# Reshaping a minibinder against glutamyl-tRNA amidotransferase

The starting design is a 64-residue minibinder that lays its second and third helices across a mostly helical surface. Its target is a glutamyl-tRNA amidotransferase from the Microgenomates group, possibly just one domain of it.

Target sequence: MLKNNLQKQAQDAMRSGDSVRVSTLRLLSSALHNEEIAKQRDLTEEEEVAIIRRQIKQRQEAIEALRFAQDKLTSSSSADLVMRVEKEGQEAEILKKLLPEQMGEAELNEIVNNVVGELGVSEFGRVMGEVMKRVGGKADGKVVVEIVQKRLSTKH

Starting binder: MDDDDEDMEELRRLLRSIAYRSGDPDFMIFWPAFNVAHAKGNNKALRILYRAFLREFDDHRRRP

This is the structural model for those sequences.
């Protein structure tokens, strides 16, 4: 799965001297491995994507915290933080490129409409569960939640 | 005693010890940021910065 591809990508990055990419891919591979051990099984694609999205979020949060501190510091201390913010951004972009190609809004809405039509009058959780099966890792869960909530609340 | 406050104080001691002994610019980058977050009482930022520091510290040990 993704884990096997990461080993090759990390080796390629090592040969090209891309140390930021090597570091990023090794941390991701470790996180995937730890989760597999905890679950005592291979991960689904959805679970792999969730871990990737969590690592992206962690780096985005670090950027915000570093920029908060940067605004309060002298120019010399600020320059060091700028370089760290750039590194965090580079790592986040590397991780984003590992995400599967994402569905467009039109395709996602069509899936949601089909599920609602098939299930009839159903609760949010049942609709959400079936939609997530069909989208797999190709849509952000937050986006799907918003679309399903909107569809169920506007059926007037 | 609030466990969250004890954890944050222990974190500050650890980071001060590392900063003092290390002198490594990569680790020293976080020290001013920790001080700002602490002075502003921003515990959320402290935890975020600590997690980012641990990621860098752990990666540094794995290198040749």
């Amino acid at each position: 799965m993704l884990k096997n591809n990461l080993q090759k990508q990390a080796q390629d990055a090592m040969r090209s001297g891309d140390s930021v990419r090597v570091s990023t891919l090794r941390l991701l591979s470790s996180a995937l491995h730890n989760e597999e051990i905890a679950k005592q099984r291979d991960l689904t694609e959805e679970e792999e994507v969730a871990i990737i999205r969590r690592q992206i979020k962690q780096r985005q949060e670090a950027i915000e915290a570093l920029r908060f501190a940067q605004d309060k510091l002298t120019s010399s201390s600020s320059a060091d933080l700028v370089m760290r913010v750039e590194k965090e951004g580079q790592e986040a972009e590397i991780l984003k490129k590992l995400l599967p190609e994402q569905m467009g809004e039109a395709e996602l809405n069509e899936i949601v409409n089909n599920v609602v039509g098939e299930l009839g009058v159903s609760e949010f959780g049942r609709v959400m569960g079936e939609v997530m099966k069909r989208v797999g890792g190709k849509a952000d869960g937050k986006v799907v939640v918003e679309i399903v909530q909107k569809r169920l609340s506007t059926k007037h | 005693m609030d466990d969250d406050d004890e954890d944050m104080e222990e974190l500050r001691r650890l980071l001060r010890s590392i900063a003092y002994r290390s002198g490594d610019p990569d680790f020293m980058i976080f020290w001013p940021a920790f001080n700002v977050a602490h002075a502003k009482g921003n515990n959320k930022a402290l935890r975020i910065l600590y997690r980012a520091f641990l990621r860098e510290f752990d990666d540094h040990r794995r290198r040749p």

On binder helix 2, Ile29, Phe30, Pro32, Val36 and Lys40 cover a target patch running from Leu66 to Arg84. On helix 3, Ile48 and Leu49 sit around target Ala65. Farther along, binder Arg55 pairs with target Glu88 and Glu91, and binder Glu56 with target Arg84 and Lys87.

All structures and binding effects here are computed predictions, not laboratory measurements. Each mutant is made from, and compared with, the parent sequence, meaning the best design so far.

## I29H

Problem: How does I29H affect recognition of the target?

Solution: Predicted recognition looks essentially the same. Histidine rests against target Asp80 just as isoleucine does, suggesting that this helix 2 contact tolerates a more polar side chain. The parent sequence stays.

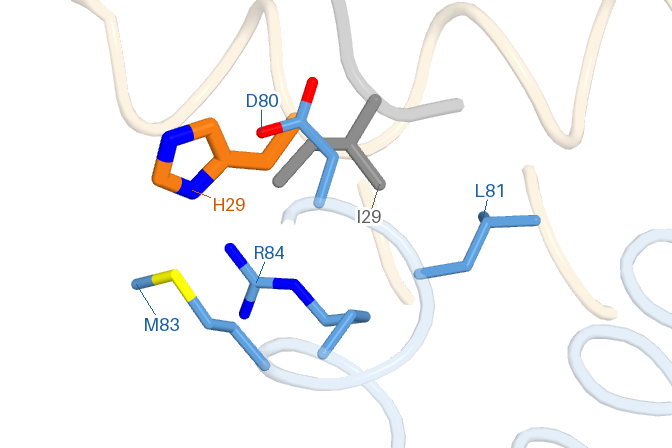
I29H, with the old side chain in gray, the new in orange, and target Asp80, Leu81, Met83 and Arg84 in blue. These views use one predicted model apiece and draw its polar contacts as dashes; the description keeps to bonds found in a majority of the models.

## V36W+I48M+D58Y+R63L

Problem: Briefly: V36W+I48M+D58Y+R63L and binding?

Solution: Predicted binding is greatly impaired, and the mutant is dropped. It cannot be placed reliably on the target. Binder Val36 normally nestles against target Ala69, Lys72 and Leu73, where tryptophan may be too bulky, but any of the changes could contribute.

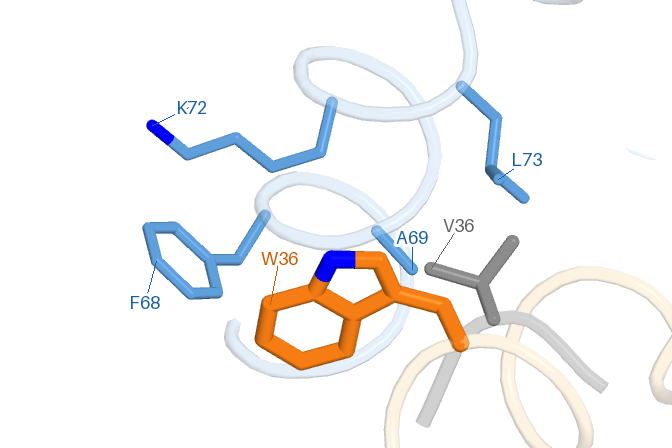
V36W beside target Phe68, Ala69, Lys72 and Leu73.

## I48A

Problem: What does I48A do to the interaction?

Solution: It tightens the modelled interaction, and this mutant becomes the parent sequence. On binder helix 3, isoleucine touches target Glu61, Ala62 and Ala65. Alanine keeps only Glu61, while binder Ala45 now meets target Ala65. A smaller side chain may let the helices settle together more comfortably.

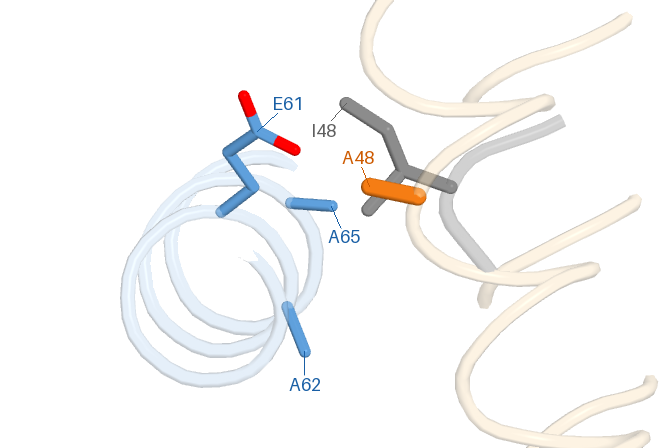
I48A beside target Glu61, Ala62 and Ala65.

## P32E+L49V+P64Q

Problem: What is the binding consequence of P32E+L49V+P64Q?

Solution: Improvement, predicted to be large. Binder Pro32 has no lasting contact in the parent sequence, whereas glutamate hydrogen-bonds to target Thr74, Ser75 and Ser76, including the serines' backbone. A carboxylate suits such a cluster of hydroxyls and amides. Binder Asp26 also gains a salt bridge to target Arg84.

Binder Val49 largely gives up leucine's packing on target Ala65 and Leu66, and position 64 stays unengaged. Glu32 is a plausible contributor, though its effect is not isolated. All three changes carry forward.

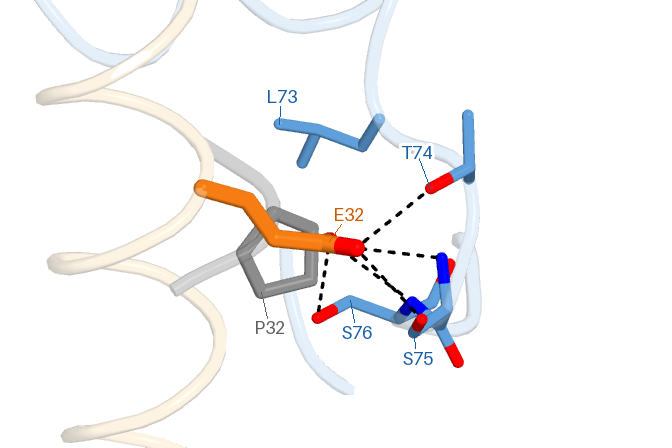
P32E beside target Leu73, Thr74, Ser75 and Ser76.

## N42K

Problem: Good or bad for binding: N42K?

Solution: Neither, the prediction says, so it is not kept. Both side chains lean on target Phe68 from the binder's loop. Small packing gains nearby may offset the lost salt bridge between binder Lys44 and target Glu64.

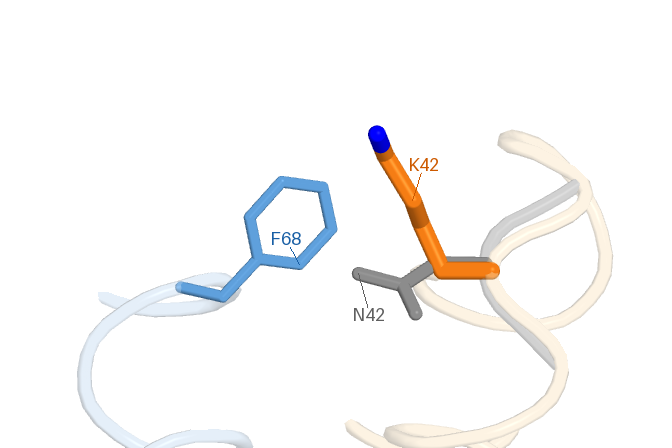
N42K beside target Phe68.

## F30L+E32L+V36A

Problem: How well does the binder recognise its target with F30L+E32L+V36A?

Solution: About equally well in the model, and the parent sequence stays. On binder helix 2, Leu30 only grazes phenylalanine's partners, target Leu66 and Arg84, while Ala36 preserves valine's contacts. Binder Leu32 trades the hydrogen bonds for packing on target Leu73. That packing, plus a new salt bridge from binder Asp26 to target Lys87, may compensate.

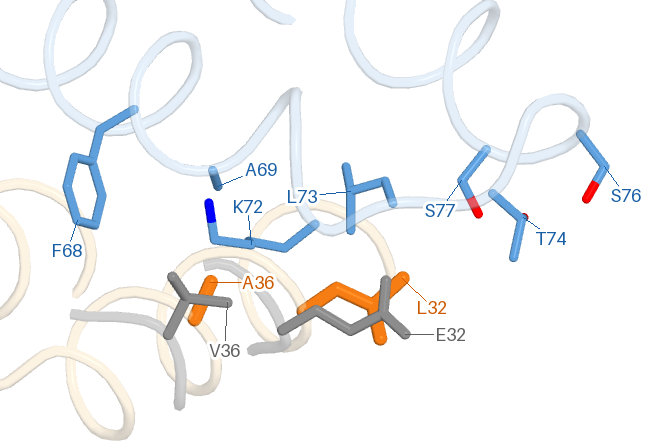
E32L and V36A near target Ala69, Lys72, Leu73 and Thr74.

## P25R+I29L+F30L

Problem: In short, what does P25R+I29L+F30L mean for binding?

Solution: No real effect is predicted, and nothing is kept. Binder Arg25 adds a salt bridge to target Asp80, and binder Leu29 extends its packing to target Leu66, Leu73, Ser77 and Arg84. Binder Leu30 again falls short of phenylalanine's reach, so gains and losses may cancel.

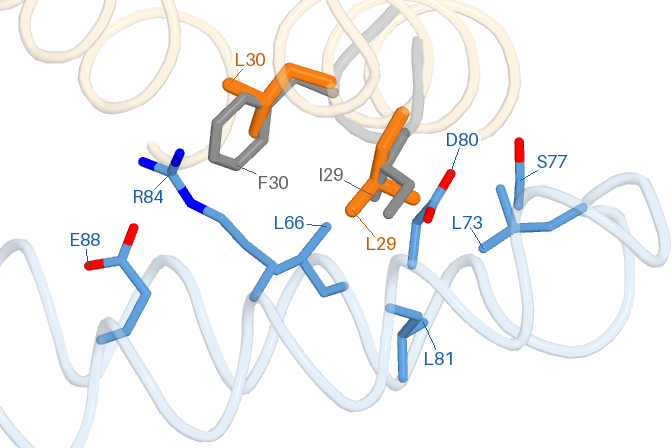
I29L and F30L near target Leu66, Leu73, Leu81 and Arg84.

## E32A+K40R+A48K

Problem: What happens to the interaction with E32A+K40R+A48K?

Solution: It is predicted to loosen greatly, so the parent sequence stands. No dependable bound arrangement emerges. Alanine cannot supply binder Glu32's side-chain hydrogen bonds, and lysine may crowd position 48, but neither effect can be separated from K40R.

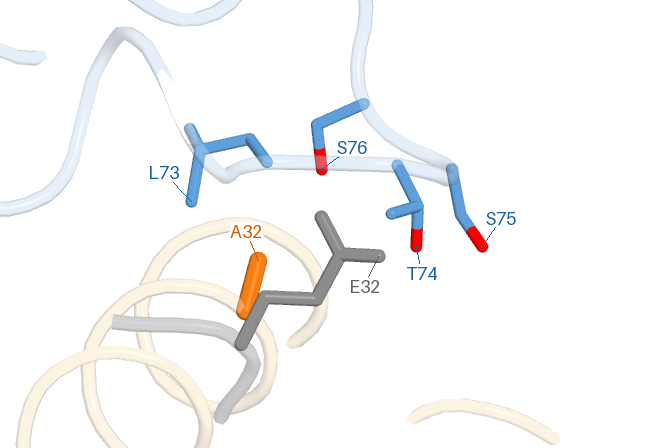
E32A, overlaid on the parent sequence's pose, near target Leu73, Thr74, Ser75 and Ser76.

## A45M

Problem: Which word describes the binding consequence of A45M?

Solution: None, as far as the model can tell. From helix 3, methionine reaches beyond target Ala65 to Glu64 and Phe68. There appears to be room, but the extra contact brings no clear benefit, and alanine stays.

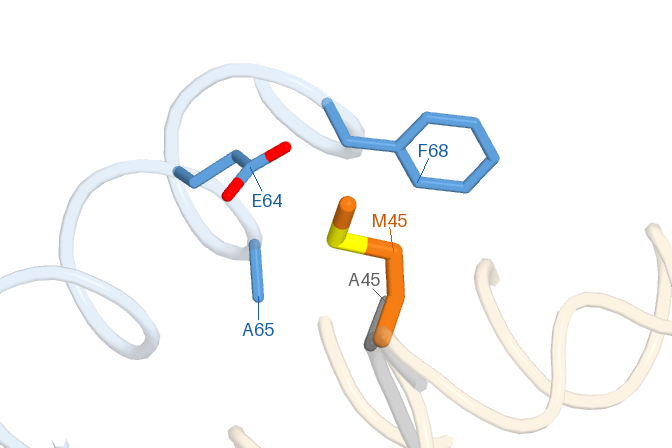
A45M beside target Glu64, Ala65 and Phe68.

## P25S+A45E+D59T+R62E

Problem: Is P25S+A45E+D59T+R62E good or bad for binding?

Solution: Bad, by a wide predicted margin, and it is discarded. Binder positions 59 and 62 lose their hydrogen bonds to target Ser23 and Ser30, and binder Ser25 scarcely reaches target Asp80. Binder Glu45 still touches target Ala65, but its charge may be unwelcome near target Glu64.

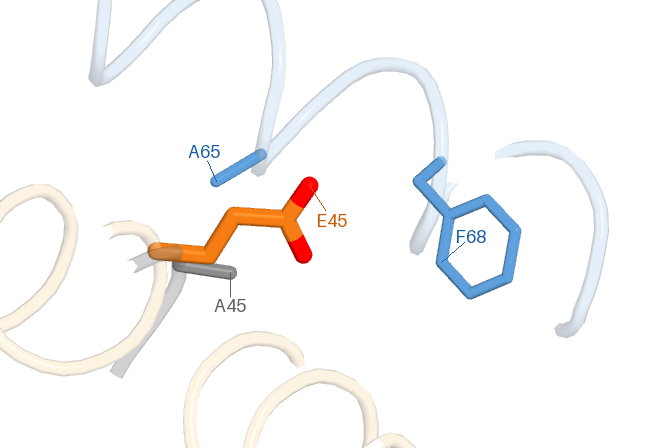
A45E beside target Ala65 and Phe68.

## I29T+F30T+E32I+N42D

Problem: What is the effect of I29T+F30T+E32I+N42D on recognition?

Solution: Predicted recognition suffers badly, so the parent sequence stays. Both threonines hydrogen-bond to target Arg84, but binder Phe30's packing on target Leu66 disappears. Binder Ile32 forfeits glutamate's hydrogen bonds, and binder Asp42 leaves target Phe68. The new polar contacts apparently cannot repay these losses.

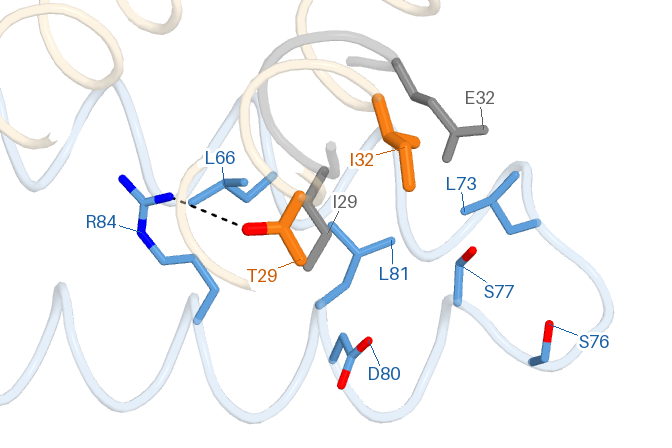
I29T and E32I near target Leu73, Ser77, Asp80 and Arg84.

## A33M+A45E+R55M

Problem: Briefly: A33M+A45E+R55M and binding?

Solution: Computed binding is severely impaired, and nothing carries forward. The model finds no convincing placement. Methionine cannot reproduce binder Arg55's salt bridges to target Glu88 and Glu91, a likely cost, although added bulk at binder position 33 or charge at 45 could also matter.

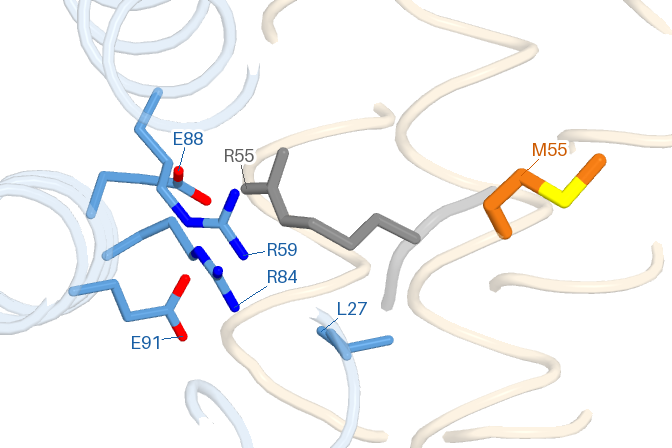
R55M, overlaid on the parent sequence's pose, near target Leu27, Arg59, Glu88 and Glu91.

## M28A+F30Y+E32D+A45L

Problem: What does M28A+F30Y+E32D+A45L do to the interaction?

Solution: It sharply loosens the modelled interaction and is set aside. Binder Asp32 touches target Leu73 but lacks glutamate's hydrogen bonds, perhaps because it is shorter. Binder Tyr30 loses target Leu66, and binder Ala28 gives up a marginal contact. Binder Leu45 adds packing on target Glu64 and Phe68 without rescuing the combination.

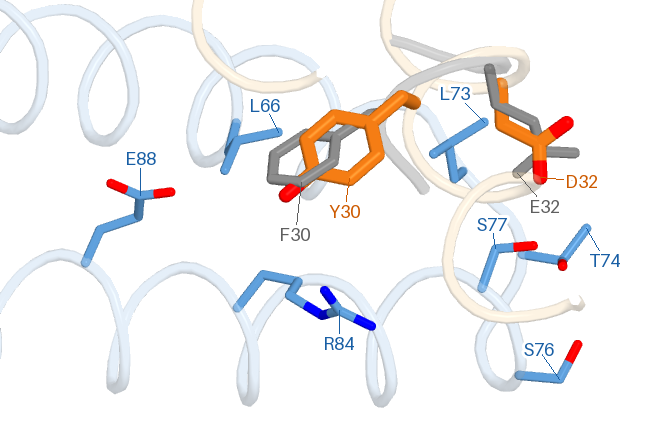
E32D and F30Y near target Leu66, Leu73, Arg84 and Glu88.

## A45L

Problem: What consequence does A45L alone have for binding?

Solution: None is predicted, so alanine remains. Like methionine, leucine keeps target Ala65 and adds Glu64 and Phe68. This suggests that the previous mutant's decline comes from its other changes, or from the combination.

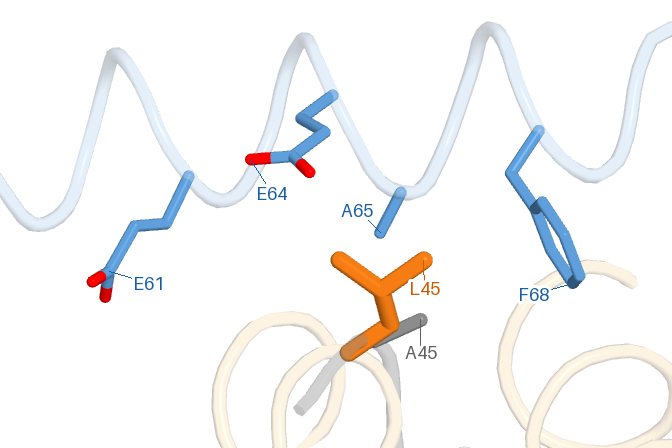
A45L beside target Glu61, Glu64, Ala65 and Phe68.

## D26S+V36A+A48V+V49S

Problem: Good or bad for binding: D26S+V36A+A48V+V49S?

Solution: Bad, according to the prediction, and the parent sequence holds. Binder Ser26 replaces the salt bridge to target Arg84 with a hydrogen bond, while binder Ala36 keeps valine's partners. Binder Val48 reaches target Ala65 as binder positions 45 and 49 lose it. Lost charge pairing and renewed bulk at 48 are both plausible costs.

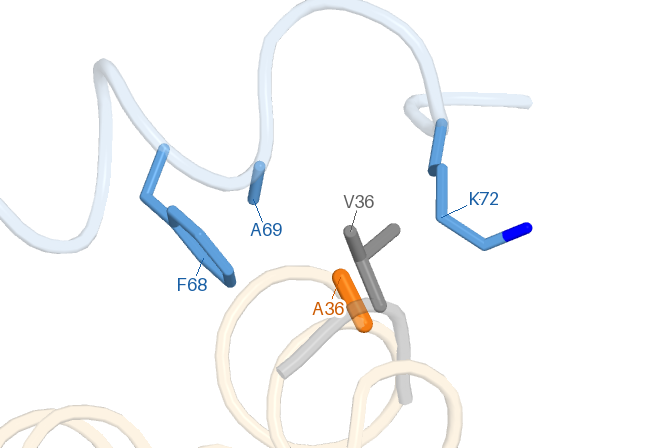
V36A beside target Phe68, Ala69 and Lys72.

## I29L+N42E+A52S

Problem: How does recognition respond to I29L+N42E+A52S?

Solution: It suffers heavily in the model, and the mutant is dropped. Binder Leu29 broadens its packing and binder Ser52 hydrogen-bonds to target Glu88, but binder Glu42 leaves target Phe68. The contacts do not readily explain so large a decline.

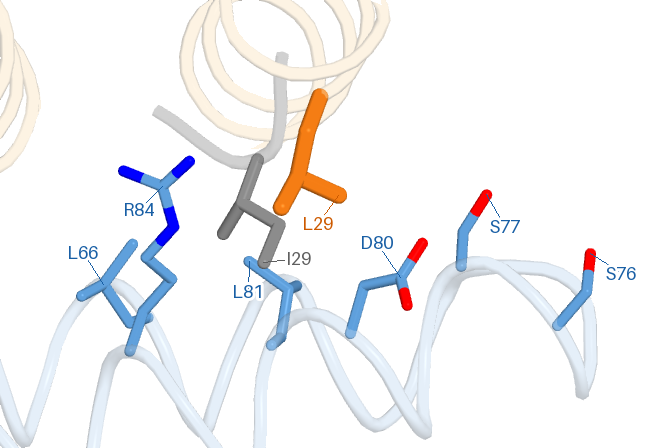
I29L near target Ser77, Asp80, Leu81 and Arg84.

## I29L+D58L+R62L+R63A

Problem: In brief, what does I29L+D58L+R62L+R63A do for binding?

Solution: It improves predicted binding, and all four changes are kept. Where isoleucine touches target Asp80 and Leu81, binder Leu29 meets target Leu66, Leu73, Ser77, Leu81 and Arg84.

On binder helix 3, Leu58 and Leu62 give target Leu27 nonpolar company, with Leu62 also touching target Arg26 but surrendering arginine's hydrogen bond to target Ser30. R63A removes a positive charge near target Lys87. Since I29L also appears in neutral and poorer mutants, the helix 3 changes may be important, though none is tested alone.

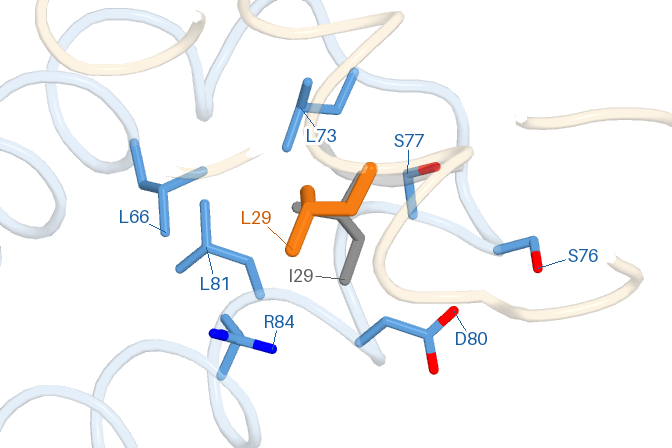
I29L near target Leu66, Leu73, Ser77, Leu81 and Arg84.

## The resulting design

The best design overall is I29L+P32E+I48A+L49V+D58L+R62L+R63A+P64Q. It is predicted to bind far better than the start, with a confidently modelled interface.

Final binder: MDDDDEDMEELRRLLRSIAYRSGDPDFMLFWEAFNVAHAKGNNKALRAVYRAFLREFLDHRLAQ

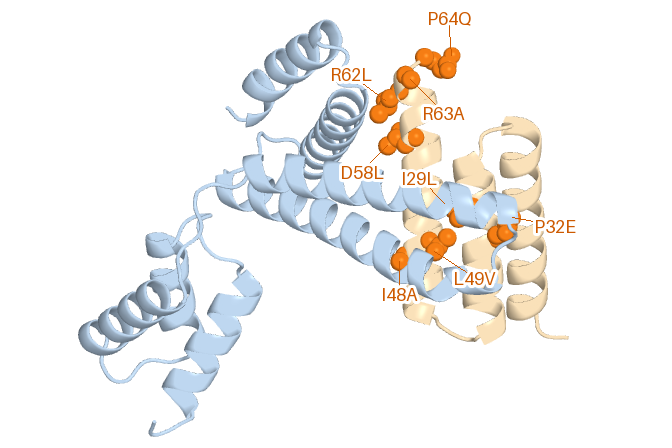
The final complex, with the target in pale blue, the binder in pale orange and side chains that differ from the start as orange spheres.

## What this target wants from a binder

On binder helix 2, the predictions favor nonpolar side chains at 29 and 30, ending with leucine and phenylalanine against target Leu66 and Arg84. Acids flank them: binder Asp26 pairs with target Arg84, and binder Glu32 hydrogen-bonds around target Thr74. Leucine at 32 is tolerated in one combination, so those bonds are not the only option.

On binder helix 3, they favor a small residue at 48, the only gain traced to a single change. Position 45 accepts methionine or leucine without benefit. The preferred design matches target Glu64, Glu61 and the Glu88/Glu91 pair with binder Lys44, Arg51 and Arg55, and target Arg84 and Arg26 with binder Glu56 and Asp59. Binder leucines at 58 and 62 cover target Leu27.

The predictions disfavor binders with acids at 42 or 45, larger residues at 48, tryptophan at 36, or no arginine at 55. Most of these warnings come from combined changes, so they are best treated as tentative.